# Side-chain swaps in a minibinder for a CENP-V/GFA domain protein

The target is a CENP-V/GFA domain-containing protein from Pseudomonadota: MPAPLSGSCLCGAIRYTIGAPVTELRACHCKHCQKSSGAGGSVNAMMPSSAFTITQGTPKRFDVKADSGRSLCRYFCVDCGSPIYSHRATTPETVSVRIGTVDNAGDMKITGNIWTRSARPWATIGPETKQFPGQPDAPPAR

The starting design is a 76-residue minibinder: QRRFTLAELMDYFRRQPDGRTMVDYAEARLAEQARTTDPAERRRIRRTAADVLAFHYVKANGLGIDAAILRFIADD

Predicted structure:
């Protein structure tokens, strides 16, 4: 999907733009993403923070220690609850956008699945995707 | 740790079979920069383009995104 892209939370109080092309998405199946989504995981677009701009509103920050032991900063709308983006505390220069909030998805597709060892029984994991039992620091299982 | 310019990153992607998206994106950003007079905005446009291409370079070469990204210096 070519830039620029736009997105918002459910209630419209928070709006953003993405100033980079997005085609490849990552699904995370870790237990924290299960709880933060309520849907068994999260679907994210990774990008440099300079490509991601909040244009309206101010998301609230919530910090949590992830299953990997790393601290994660999550940002969401206090009015409607929509999760917007996150980053590791140590690397704020790389953000993970909860891409379900994007206005137009175009040709975006899930190309990677991480934390597959904790995936829910109802999860659909495409056999052609890159698959990682935990963090993608290791080679894909395939 | 080597720093790459935007021009060097564009040259890399020009040599890749699937690099056209990154080259087209960067060329559009350079055209936008050429139409922009505010010096801070000109730097922001070029820096974002370099960051995006560096991110995709790191990903394409199997480097850890957390460890390697964003040591590129935009020209201008």
């Amino acid at each position: 999907m070519p830039a620029p892209l736009s997105g918002s939370c459910l209630c419209g109080a928070i709006r953003y733009t993405i100033g980079a092309p997005v085609t490849e998405l990552r699904a995370c199946h870790c237990k924290h993403c299960q709880k933060s989504s309520g849907a068994g995981g999260s679907v994210n677009a990774m990008m440099p923070s300079s490509a991601f701009t909040i244009t309206q509103g101010t998301p609230k920050r919530f910090d949590v220690k992830a299953d990997s032991g790393r601290s994660l900063c999550r940002y969401f709308c206090v009015d409607c609850g929509s999760p917007i983006y996150s980053h590791r505390a140590t690397t704020p220069e790389t953000v993970s956008v909860r891409i379900g909030t994007v206005d137009n998805a175009g040709d975006m597709k899930i190309t990677g699945n991480i934390w597959t060892r904790s995936a829910r029984p109802w999860a659909t994991i495409g056999p052609e995707t890159k698959q990682f039992p935990g963090q993608p620091d290791a080679p894909p299982a395939r | 740790q080597r720093r790459f310019t935007l021009a060097e990153l564009m040259d890399y992607f020009r040599r890749q079979p699937d690099g056209r998206t990154m080259v087209d994106y960067a060329e559009a950003r350079l055209a936008e920069q050429a139409r922009t007079t505010d010096p801070a905005e000109r730097r922001r446009i070029r820096r974002t383009a370099a960051d995006v291409l560096a991110f995709h370079y790191v990903k394409a070469n199997g480097l850890g995104i957390d460890a390697a990204i964003l040591r590129f210096i935009a020209d201008d």

At the outset, binder Thr21, Met22, Tyr25 and Val52 cover the target's Gly19–Pro21 loop, while Thr48, Asp51 and Phe55 lie along its Met46–Ala51 stretch. Binder Lys59 and Asp66 form salt bridges with target Glu24 and Arg88, respectively.

All structures, and all judgments of whether binding rises, falls or holds, are computed rather than measured. Each round alters the working design, meaning the best so far.

## Round 1

Q: What is Asp51Glu predicted to do to binding?

A: It weakens binding. The longer acid in the binder's third helix still touches target Pro48 and hydrogen-bonds to Ser50, but binder Tyr25 loses its bond to the target's Gly19 backbone. The extra length may disturb the fit. Asp51 stays.

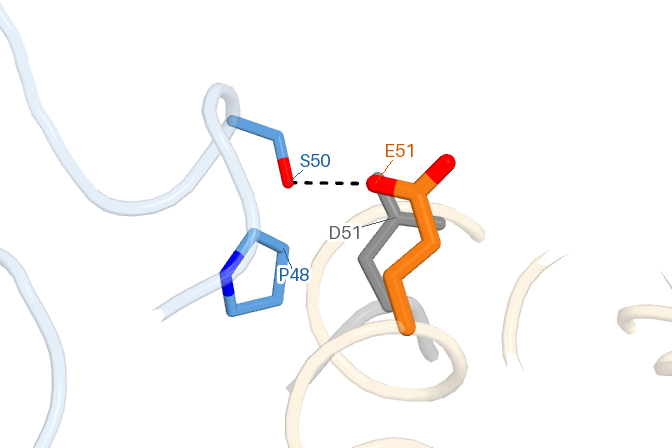
Asp51Glu beside target Pro48 and Ser50, with the old side chain gray, the new one orange and target residues blue. The close-ups each come from a single predicted structure, whose polar contacts are dashed; a bond that most other predictions lack is treated as absent in the text.

## Round 2

Q: Is Tyr25Gln + Asp66His predicted to help, hurt or be neutral?

A: It hurts badly, and the model cannot place the binder reliably. The swaps remove an aromatic ring from the target's Gly19–Pro21 loop and a negative charge from beside its Arg88. Either loss could matter, and both swaps are dropped.

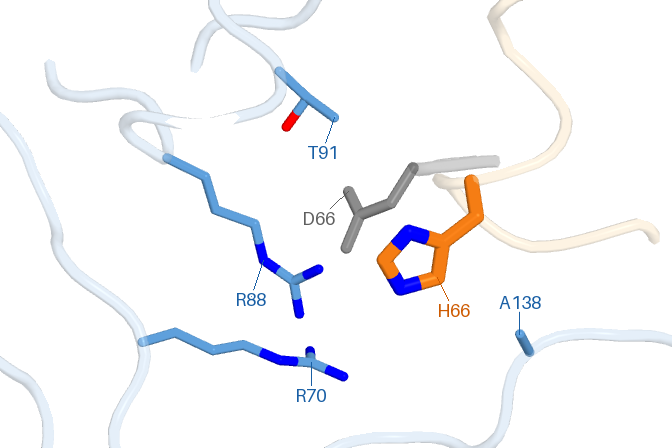
Asp66His with target Arg70, Arg88, Thr91 and Ala138.

## Round 3

Q: What is the expected affinity change for Asp51Glu + Lys59Ala?

A: An increase. Ala59, in the third helix, trades the salt bridge with target Glu24 for simple packing. The binder shifts, bringing its Thr21 and Met22 against target Thr23, and binder Thr48 takes over the Ser50 hydrogen bond from position 51.

Since Asp51Glu alone fared worse, the gain points to Lys59Ala; perhaps the shorter side chain lets the helix settle differently. Both swaps enter the working design.

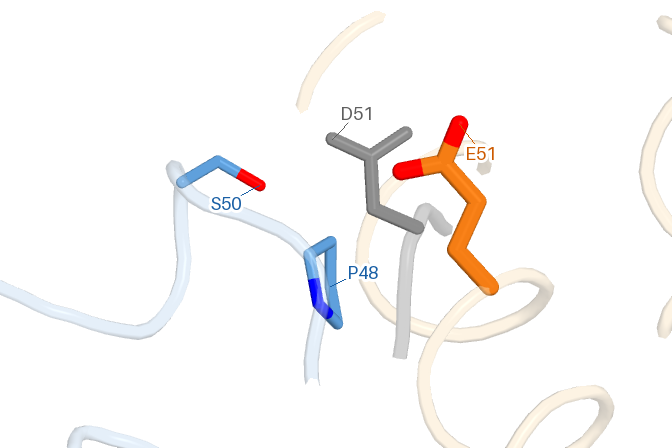
Asp51Glu with target Pro48 and Ser50.

## Round 4

Q: Should I expect Ala67Gly + Ile69Tyr to boost binding?

A: Yes, a boost is predicted. Ile69, in the fourth helix, had no lasting target contact, whereas tyrosine rests on target Pro48 and hydrogen-bonds to the Glu93 backbone. Loop position 67 moves from grazing target Pro139 to grazing Thr91, Glu93 and Thr94. In the shifted pose, binder Glu51 regains its bond to target Ser50.

Tyrosine's reach and glycine's flexibility could both contribute, and both are kept.

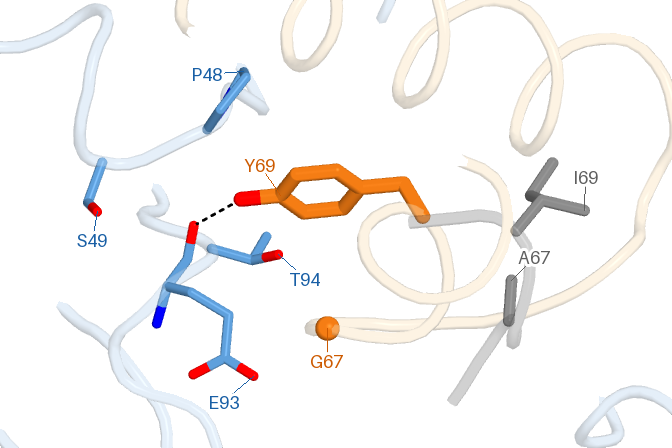
Ile69Tyr and Ala67Gly with target Pro48, Ser49, Glu93 and Thr94, the old binder overlaid on the new pose.

## Round 5

Q: Is the Thr21Ile variant predicted to bind more tightly or more loosely than the working design?

A: More tightly. Threonine in the second helix touched only target Pro21, while isoleucine also reaches Pro2 and Thr23. A larger, nonpolar side chain probably suits this proline-lined patch, even though binder His56 loses its contacts there. Ile21 is carried forward.

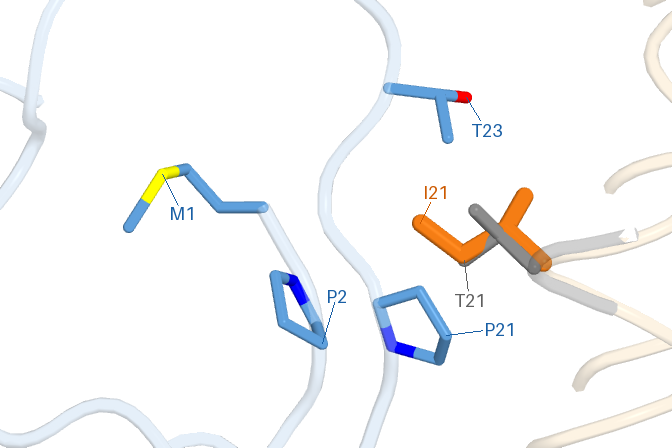
Thr21Ile with target Met1, Pro2, Pro21 and Thr23.

## Round 6

Q: What does Met22Leu + Ile65His do to modelled binding?

A: Nothing notable. Leu22, in the second helix, only brushes target Pro21, where methionine packed. Loop residue His65 gives up packing on target Met46 and a backbone hydrogen bond to Thr94, and meets Asp137 instead. The old contacts may be dispensable, or the new one may compensate. Neither swap is kept.

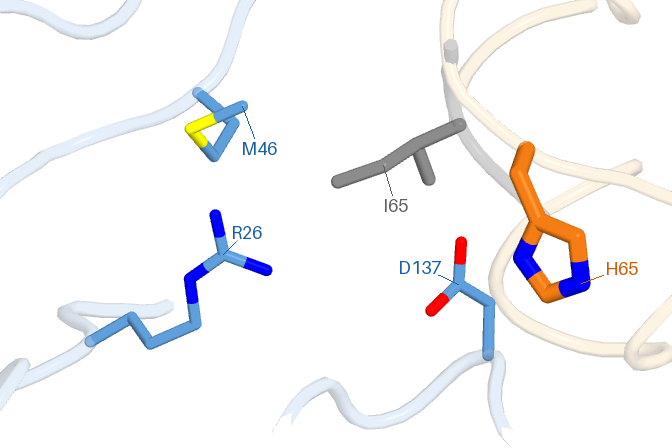
Ile65His with target Arg26, Met46 and Asp137.

## Round 7

Q: How does Val52Thr + Ile65Glu rate in prediction: helpful, harmful or neutral?

A: Very harmful. The binder docks differently, with third-helix position 52 leaving target Ala20 for Pro92 and Glu93, and position 65 leaving Met46 and Thr94 to skim Thr55. Both swaps put polar groups where nonpolar ones packed, which may undermine the original pose. Both are discarded.

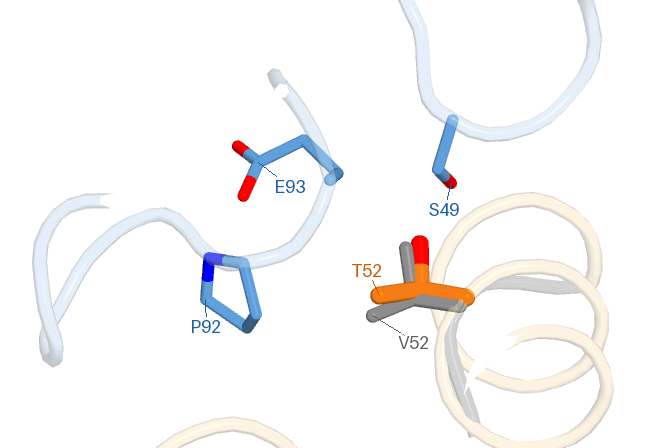
Val52Thr with target Ser49, Pro92 and Glu93, the old binder overlaid on the new pose.

## Round 8

Q: What affinity change is expected for Met22Asn + Gly67Ser?

A: A large decrease. The shorter, polar Asn22 only grazes target Pro21 and Thr23, and Ser67 holds no lasting contact. Nearby, binder Asp66 stops packing on target Thr91, and binder Tyr69 on Glu93. Lost nonpolar cover or a less flexible loop could be responsible. The working design stands.

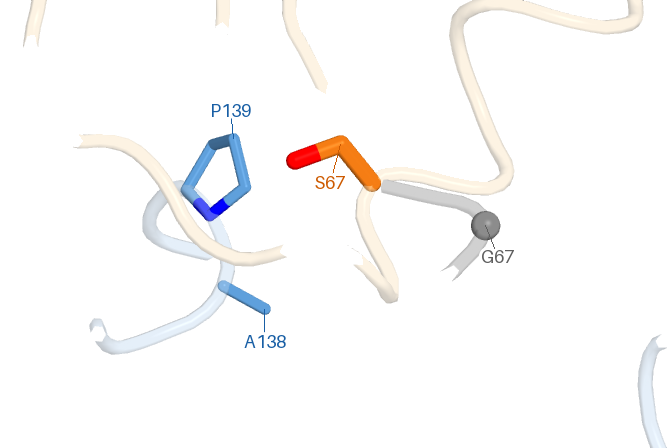
Gly67Ser with target Ala138 and Pro139, the old binder overlaid on the new pose.

## Round 9

Q: Should I expect stronger binding from Ile21Met + Phe55Trp?

A: No, expect a decline. Met21 gains target Met1 but loses Thr23. Trp55, in the third helix, keeps target Met46 and Met47 but exchanges Pro48 for Thr94. As the binder shifts, its Glu51 releases target Ser50 and its Tyr69 leaves Pro48. The bigger ring may crowd the site, though its effect is not isolated. Neither swap stays.

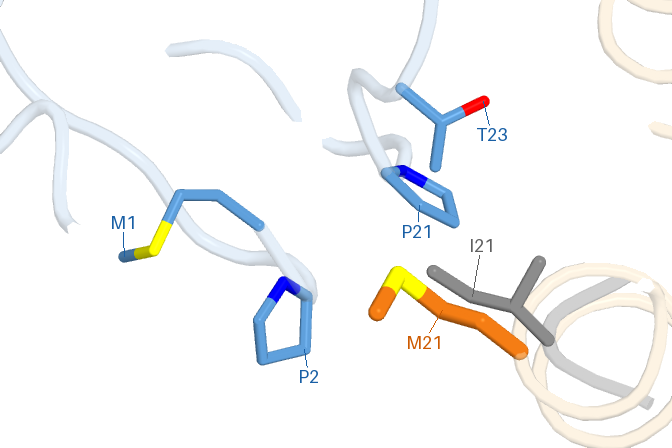
Ile21Met with target Met1, Pro2, Pro21 and Thr23.

## Round 10

Q: Compared with the working design, is Ile21Leu + Tyr69Ser modelled as a tighter or looser binder?

A: Much looser. Leu21 keeps target Pro2 and Pro21 but misses Thr23. Little Ser69 merely brushes target Thr94, forfeiting tyrosine's packing on Pro48 and Glu93 and its bond to the Glu93 backbone. That looks like the greater loss, but the swaps come together. Both are dropped.

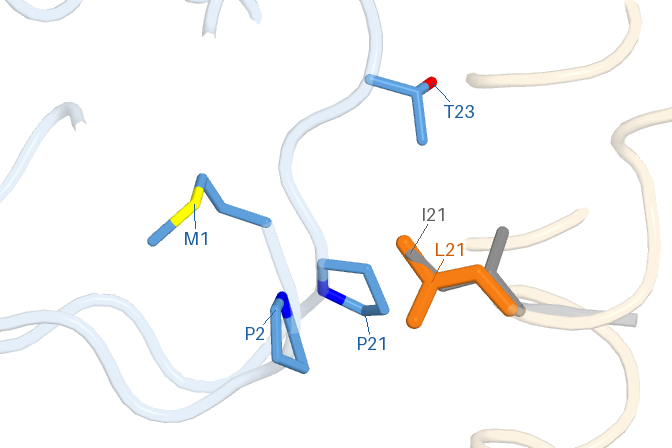
Ile21Leu with target Met1, Pro2, Pro21 and Thr23.

## Round 11

Q: What is Met22Arg + Tyr69Phe expected to do to binding?

A: It weakens binding sharply. Phe69 still rests on target Pro48 and Glu93 but lacks the hydroxyl to bond with the Glu93 backbone. Arg22 replaces packing on target Pro21 with a hydrogen bond to its backbone, and binder Ile21 loses target Thr23. The missing hydroxyl, the added charge or both may be costly. Neither swap is adopted.

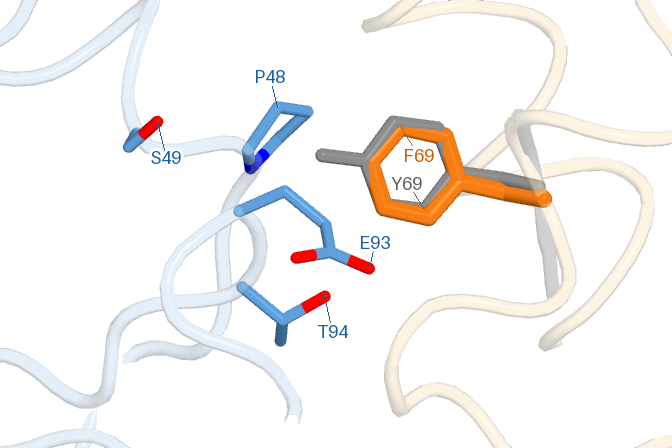
Tyr69Phe with target Pro48, Ser49, Glu93 and Thr94.

## Round 12

Q: In the model, does Phe55Leu help, hurt or make no difference?

A: It hurts. Leucine keeps target Met47 and Pro48 and adds Thr94, but loses Met46. Binder Glu51 and Tyr69 also let go of target Ser50 and Pro48, respectively. Phenylalanine's flat ring seems to span this strand while leaving its neighbours well placed, so it stays.

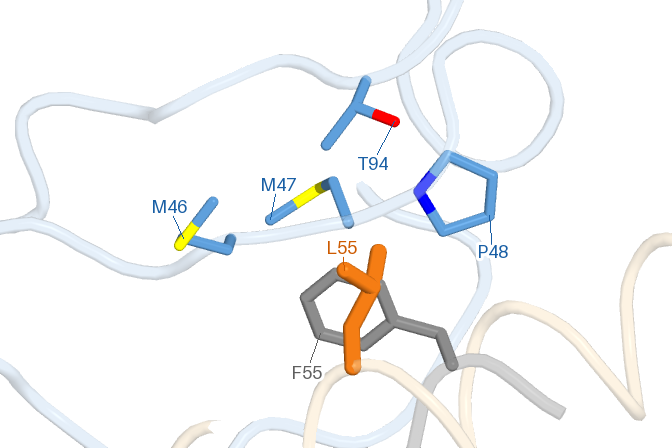
Phe55Leu with target Met46, Met47, Pro48 and Thr94.

## Round 13

Q: What is the expected affinity change for Gln33Met?

A: None to speak of. Neither side chain at this second-helix position keeps contact with the target, so added nonpolar surface presumably has nothing to cover. Binder Ile21 picks up target Met1 without evident benefit. Gln33 remains.

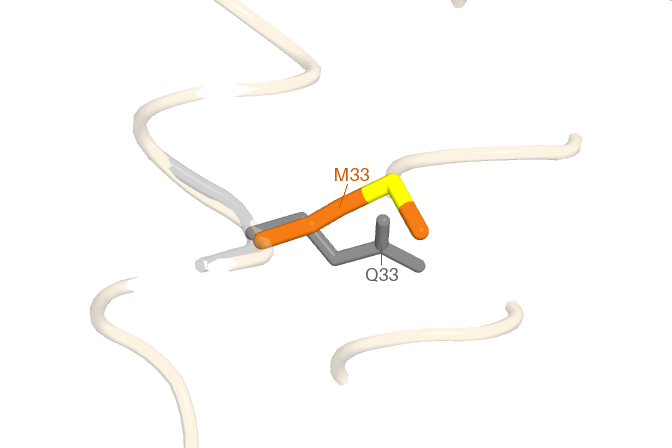
Gln33Met, with no target residue near enough to draw.

## Round 14

Q: Should I expect Glu51Lys to boost binding?

A: No, expect a steep decline. Lysine still touches target Pro48 but loses the Ser50 hydrogen bond. The binder shifts, and its Tyr69 loses both Pro48 and the bond to the target's Glu93 backbone. Round 3 improved without a bond from position 51 to Ser50, so the reversed charge and wider disruption may matter more than that bond alone. Glu51 stays.

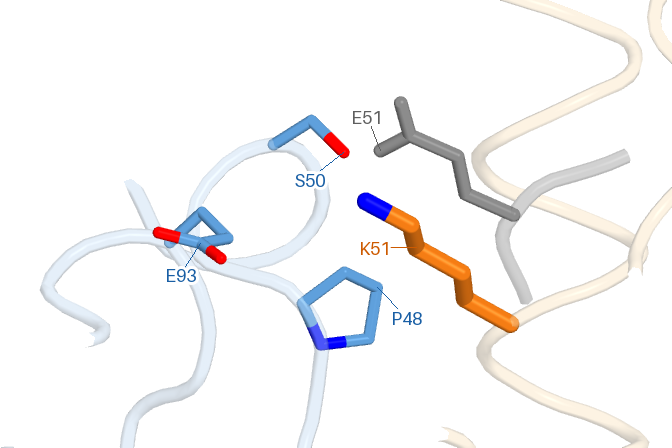
Glu51Lys with target Pro48, Ser50 and Glu93.

## Round 15

Q: Is Ile21Glu + Ile65Glu predicted to be tighter or looser than the working design?

A: Looser. Glu21 retains target Pro21 but loses Pro2 and Thr23. Glu65 leaves target Met46 and Thr94 and only skims Arg88, forming no salt bridge. Charges are probably poor substitutes for nonpolar packing at one or both positions. The swaps are set aside.

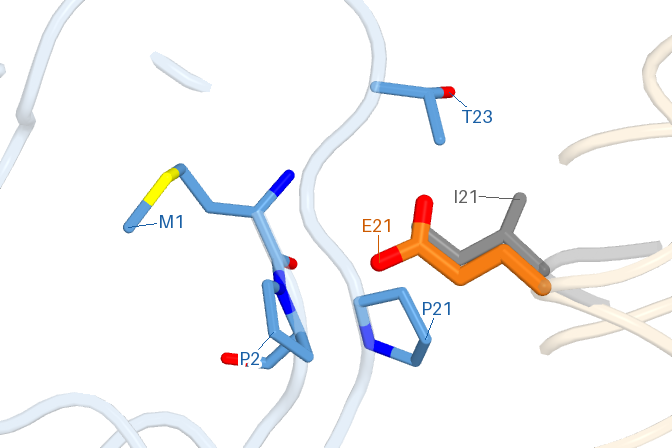
Ile21Glu with target Met1, Pro2, Pro21 and Thr23.

## Round 16

Q: What does Ile65Val do to predicted binding?

A: Binding holds steady. The shorter loop residue no longer packs on target Met46 or maintains the backbone bond to Thr94. Together with round 6, this suggests those contacts add little. Ile65 is retained.

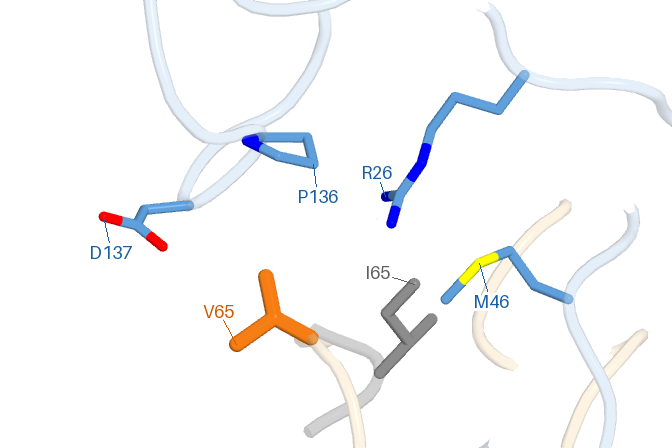
Ile65Val with target Arg26, Met46, Pro136 and Asp137.

## What this target wants from a binder

The best design comes from round 5 and carries Thr21Ile + Asp51Glu + Lys59Ala + Ala67Gly + Ile69Tyr. It is predicted to bind far better than the start, with a confidently modelled interface.

Its sequence is: QRRFTLAELMDYFRRQPDGRIMVDYAEARLAEQARTTDPAERRRIRRTAAEVLAFHYVAANGLGIDGAYLRFIADD

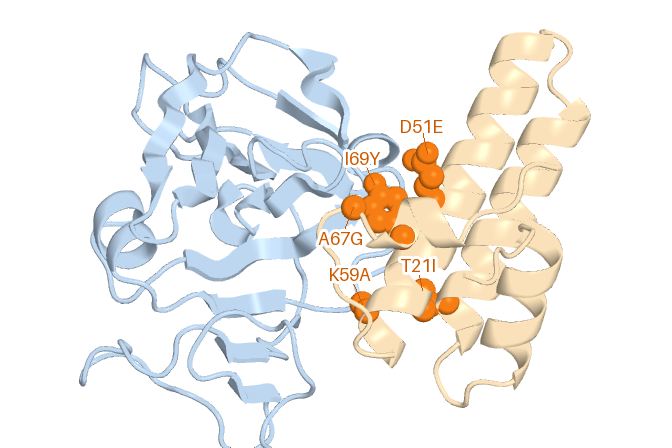
The whole final complex, target pale blue and binder pale orange, with side chains that differ from the start as orange spheres.

The predictions favor nonpolar cover for the target's prolines and the Met46–Pro48 strand. The clearest preferences are isoleucine at binder position 21, against target Pro2, Pro21 and Thr23, and phenylalanine at 55, across the strand. They also favor an acid at 51, near target Ser50, and alanine over lysine at 59 when Glu51 is present.

Other preferences rest on paired swaps and are less certain. Binder Tyr69 offers a ring for target Pro48 and a hydroxyl for the Glu93 backbone, with flexible Gly67 nearby. Binder Met22, Tyr25 and Val52 cover the target's Ala20–Pro21 patch, and binder Asp66 pairs with target Arg88. Positions 33 and 65 tolerate some change.

The predictions argue against lysine at 51 and leucine at 55. More tentatively, they advise avoiding tryptophan at 55, polar or charged side chains at 21, 22 and 52, and the loss of either tyrosine at 25 or 69.